# Mutating a helical minibinder against a ribonucleotide reductase activator

The target is the anaerobic ribonucleoside-triphosphate reductase-activating protein from Bacillota, possibly one domain of it: MASIKIAGVVNDSIVDGEGFRFTIFTQGCYHNCPECQNPQTHDVNGGRDVDTDELFEQICENPLLSGVTFSGGEPFLQPKPLAELAEKVHERGLDITTFTGYTLEQLWQMNNEDVNALLAQTDVLIDGPFVADKKDISLRFRGSSNQRVIDMNETRRTGQIVLVEE

The starting binder has 75 residues: PSKLTKMFLRMTIKVLKDIIFHITEMAKVIKEGGKDAPKKAKRFSRNIRRDIKLLRKAGKAYLKAIIDDIKKALQ

The site consists mostly of target loops. I14, F20, P63 and L64 offer nonpolar surface, with acidic D12 nearby, while D136 through R140 and E166 form a more polar region. The binder lays two helices across them.

All structures and outcomes here come from a structure prediction model and its scoring of the interface, without experimental confirmation. Each design is made from and compared with the current lead, initially the starting binder.

## 1. M7R, F8L, A58K

With M7R, F8L and A58K, predicted binding is reduced. R7 and L8 on helix 1 both touch target L64, and K58 on helix 2 hydrogen-bonds to its backbone. Binder R50 trades contacts with target E165 and E166 for a salt bridge to E18. These changes reveal no single culprit.

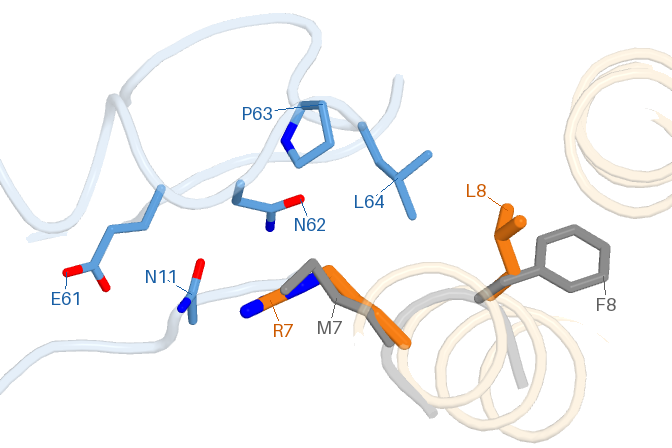
M7R and F8L near target N62, P63 and L64, with old side chains gray, new ones orange and target residues blue. Each close-up shows one of several predicted models, with close polar atoms joined by dashes; the text follows the consensus of the predictions, so the two can differ.

## 2. D51H

D51H leaves predicted binding essentially unchanged. This helix 2 position loses its salt bridge to target R140, and histidine only grazes target I14, so the bridge appears dispensable.

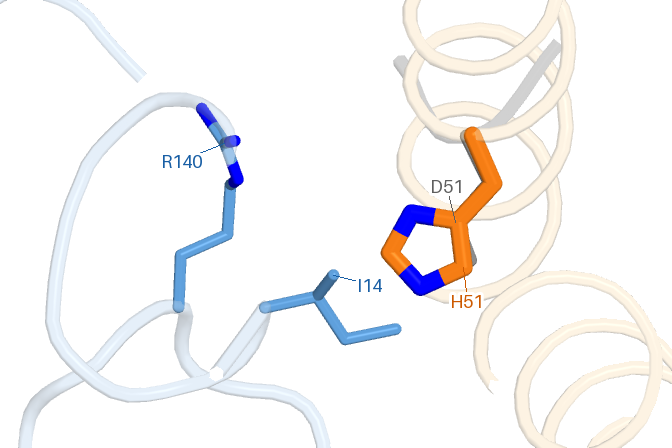
D51H with target I14 and R140.

## 3. D18S, R46K, N47Q

The design with D18S, R46K and N47Q scores about level with the current lead. The small serine on helix 1 hardly reaches target I14. On helix 2, K46 replaces a salt bridge to target E166 with a backbone hydrogen bond, while Q47, still an amide, keeps the bond to target S138.

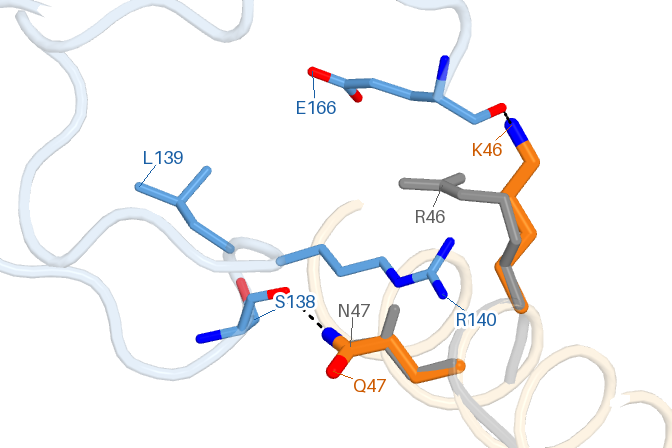
N47Q and R46K with target S138, L139, R140 and E166.

## 4. R46K

R46K alone is expected to leave affinity about the same. The salt bridge to target E166 disappears, while binder D18 gains one to target R140, which may compensate.

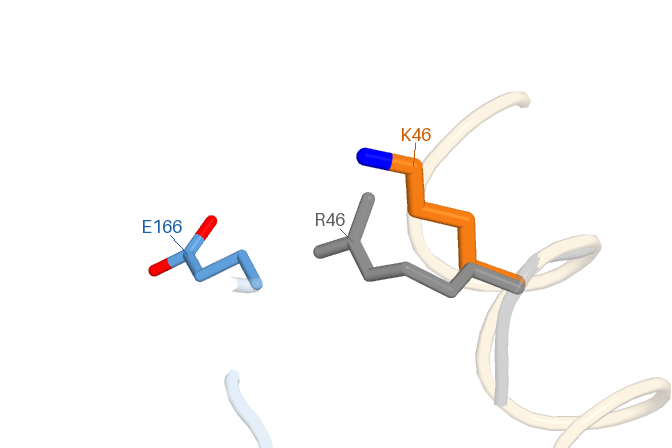
R46K beside target E166.

## 5. M11V, F44Y, R46H

Predicted binding holds steady with M11V, F44Y and R46H. Valine keeps helix 1 against target D12, F20 and L64, suggesting that a smaller hydrophobic residue can serve here. On helix 2, Y44 retains target S138 but loses I137, and H46 touches target E166 without a salt bridge.

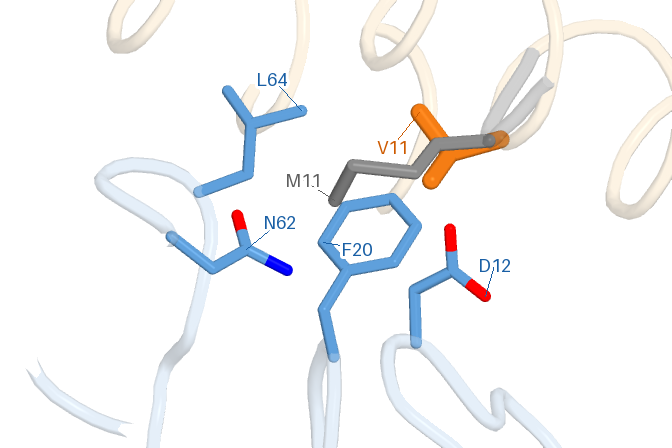
M11V among target D12, F20, N62 and L64.

## 6. F8Y, N47K, R49P

Together, F8Y, N47K and R49P are expected to enhance affinity, and this design becomes the current lead. Where F8 only brushes target L64, Y8 rests against both P63 and L64. K47 gives up contact with target R140 but hydrogen-bonds to the backbone of L139 as well as S138, a good use of lysine's long reach and terminal amine.

Either change could contribute. Position 49 makes no lasting target contact before or after, and proline usually strains a helix, so its role is unclear.

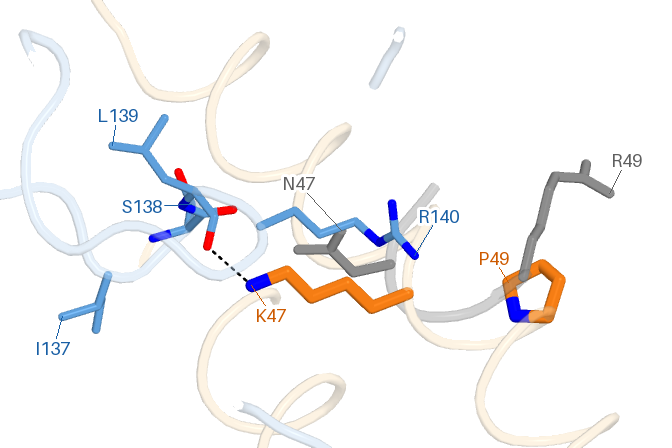
N47K and R49P with target I137 through R140.

## 7. L16I

L16I makes no appreciable difference to predicted binding. Neither side chain at this helix 1 position holds a target contact, and the swap conserves size and hydrophobicity.

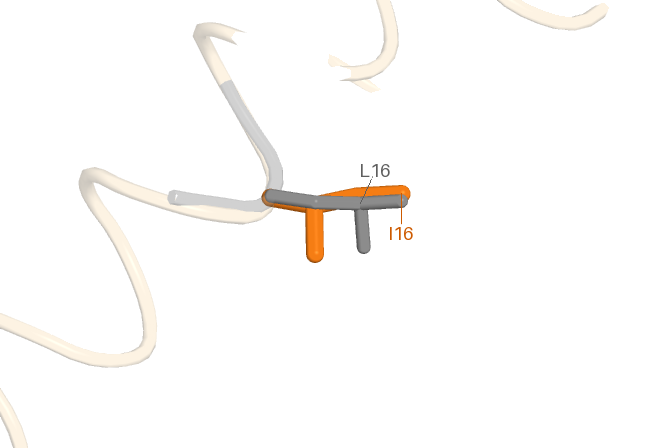
L16I, with no target residue close enough to draw.

## 8. F44Y

On its own, F44Y scores on a par with the current lead. As in design 5, the ring stays against target S138 and leaves I137, so the latter contact seems optional.

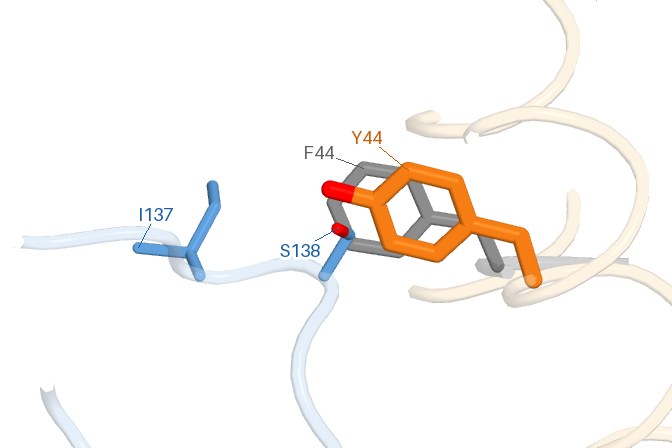
F44Y beside target I137 and S138.

## 9. M7T, M11I, K40Q

Combining M7T, M11I and K40Q is expected to reduce affinity. T7 loses target N62, I11 loses target N62 and L64, and binder Y8 and A58 slip off target P63 and F20, respectively. Q40 on helix 2 gains a hydrogen bond to target D136. Shortening both methionines may leave too much surface uncovered, although the tolerated valine in design 5 cautions against blaming position 11 alone.

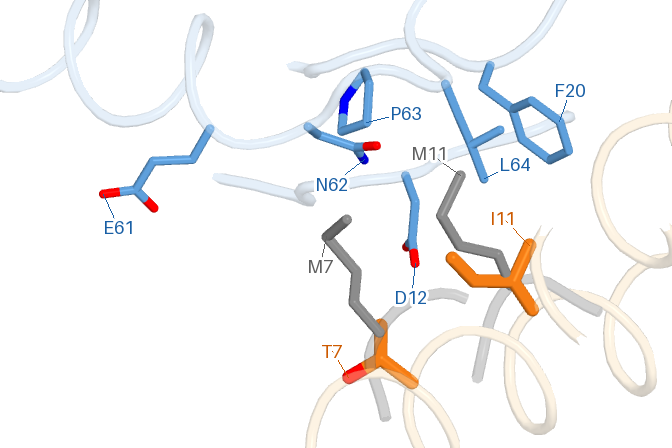
M11I and M7T with target D12, F20, N62 and L64.

## 10. K17D, D18A, K35D

The K17D, D18A and K35D design scores below the current lead. It docks differently, with A18 skimming target L64 where D18 lay against target I14. Positions 17 in helix 1 and 35 in the loop lack stable target contacts either way. Their charge reversals might disfavor the site's acidic residues, but cannot be separated from D18A.

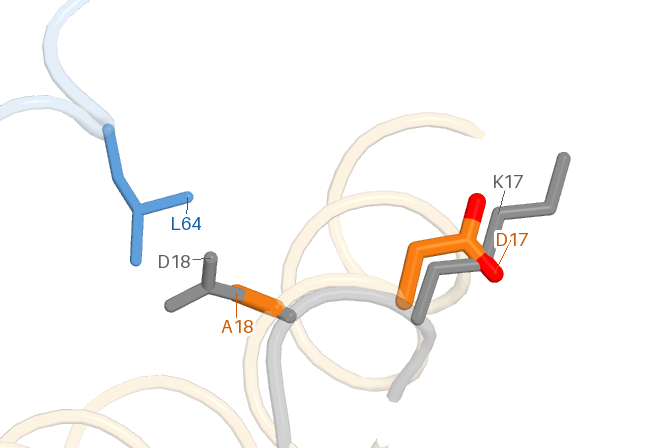
D18A and K17D near target L64, with the old binder laid onto the new pose.

## 11. Y8V

Y8V reduces predicted binding. Valine still meets target L64 but no longer reaches P63. This single mutation suggests that the tyrosine's span matters, consistent with the favorable way aromatic rings lie against proline.

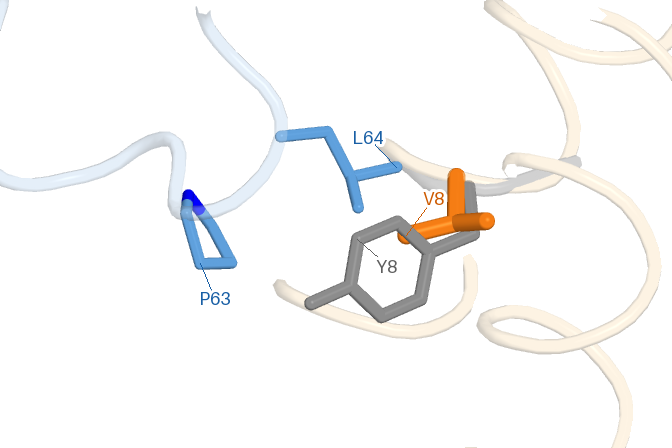
Y8V beside target P63 and L64.

## 12. E25V, F44Q, A61L

With E25V, F44Q and A61L, the design scores far below the current lead. The model cannot place it reliably, so its contacts are unknown. In the lead, E25 grazes target I137, F44 covers target I137 and S138, and A61 sits against target L64. Losing the ring at 44 or crowding position 61 are both plausible causes.

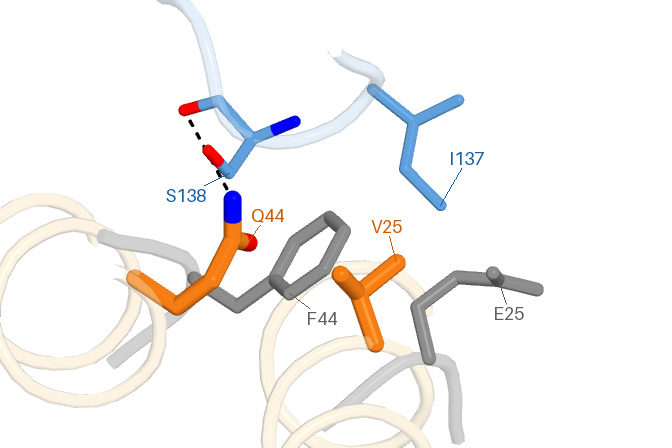
F44Q and E25V with target I137 and S138.

## 13. R43L

Predicted binding is unchanged by R43L. Leucine forfeits this helix 2 position's salt bridge to target D136 but stays against S138. Another charge pair in the polar region thus looks expendable.

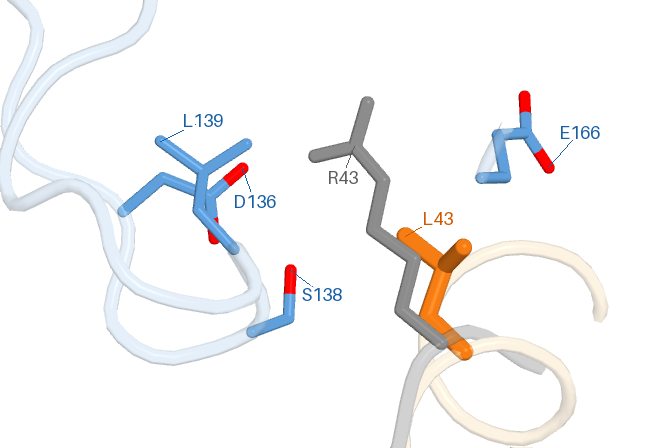
R43L with target D136, S138, L139 and E166.

## 14. L4R

L4R scores about the same as the current lead. Near the start of helix 1, leucine only skims target E61 and P63. Arginine makes fuller contact with P63, to no evident benefit.

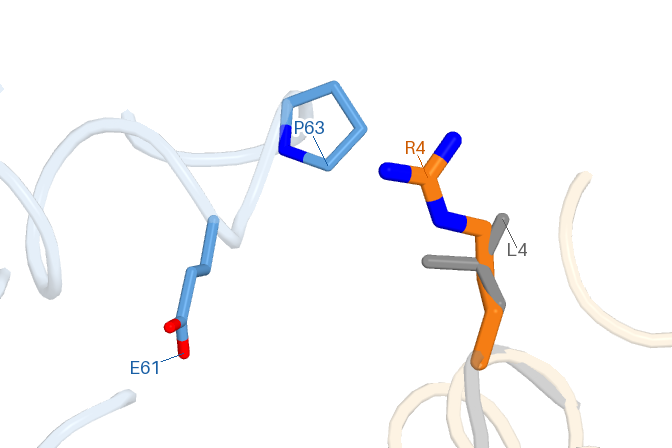
L4R beside target E61 and P63.

## 15. M11E, K14R, F44L

M11E, K14R and F44L together are expected to reduce affinity sharply. No dependable binding geometry emerges. In the lead, M11 nestles against target F20 and L64 beside D12, K14 forms a salt bridge with that aspartate, and F44 lies on target I137 and S138. Glutamate at 11 would put charge against nonpolar surface and next to another acid, making it a reasonable suspect, though the other mutations may contribute.

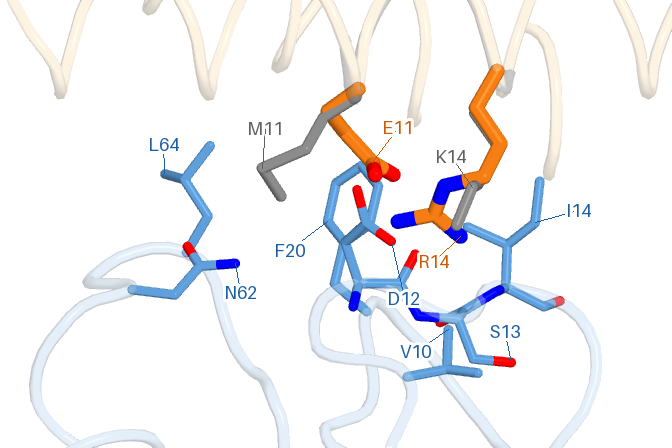
K14R and M11E near target D12, I14, F20 and L64, with the variant laid onto the earlier design's pose.

## 16. D18Y

Predicted binding is improved by D18Y, which is carried into the current lead. Aspartate touches target I14, whereas tyrosine covers both I14 and V15 of the target. A broad ring probably suits these hydrophobic residues better than a carboxylate. The gain comes even though binder K14 loses its contact with target I14 and its hydrogen bond to the D12 backbone.

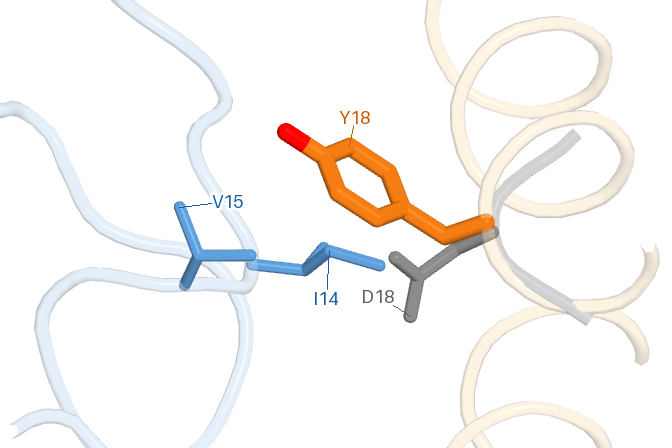
D18Y beside target I14 and V15.

## 17. L4R

Added to the lead carrying Y18, L4R leaves predicted binding unchanged. Arginine again firms up a marginal contact with target P63, apparently adding little, and is not kept.

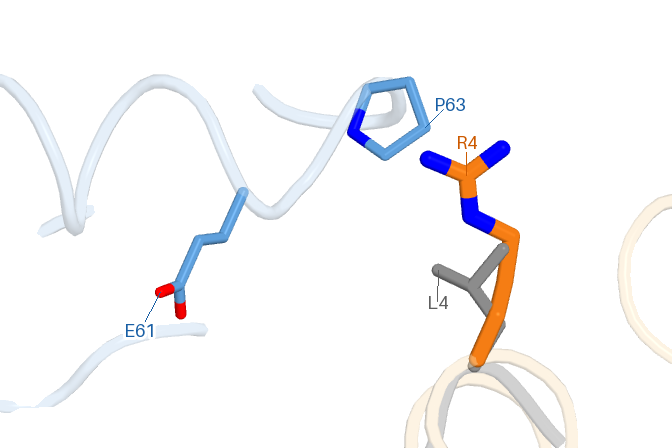
L4R with target E61 and P63.

## The resulting binder

The best overall is design 16, which carries F8Y, D18Y, N47K and R49P and scores far above the starting binder: PSKLTKMYLRMTIKVLKYIIFHITEMAKVIKEGGKDAPKKAKRFSRKIPRDIKLLRKAGKAYLKAIIDDIKKALQ

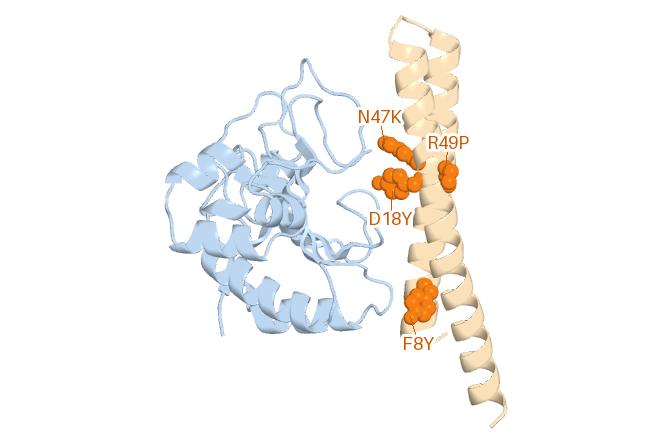
The final complex, with the target pale blue, the binder pale orange and side chains that differ from the start as orange spheres.

## What this target wants

The predictions most clearly favor tyrosines on helix 1: Y8 across target P63 and L64, and Y18 across target I14 and V15. Each is supported by a single-mutation comparison. Binder M11, V15, L54 and A58 supply further nonpolar contact around target F20, while binder R10 and K14 pair with target D12, though none of these is tested alone.

Along target I137 to L139, the favored design has an aromatic residue at binder position 44 and a long hydrogen-bond donor at 47, whose individual contribution is unresolved. Salt bridges from binder positions 43, 46 and 51 can each be lost at little predicted cost.

The predictions argue against shrinking Y8 to valine. More tentatively, because the evidence comes from combined mutations, they disfavor an acid at binder position 11, shortening M7 and M11 together, removing the ring at 44, enlarging A61, and making positions 17 and 35 acidic.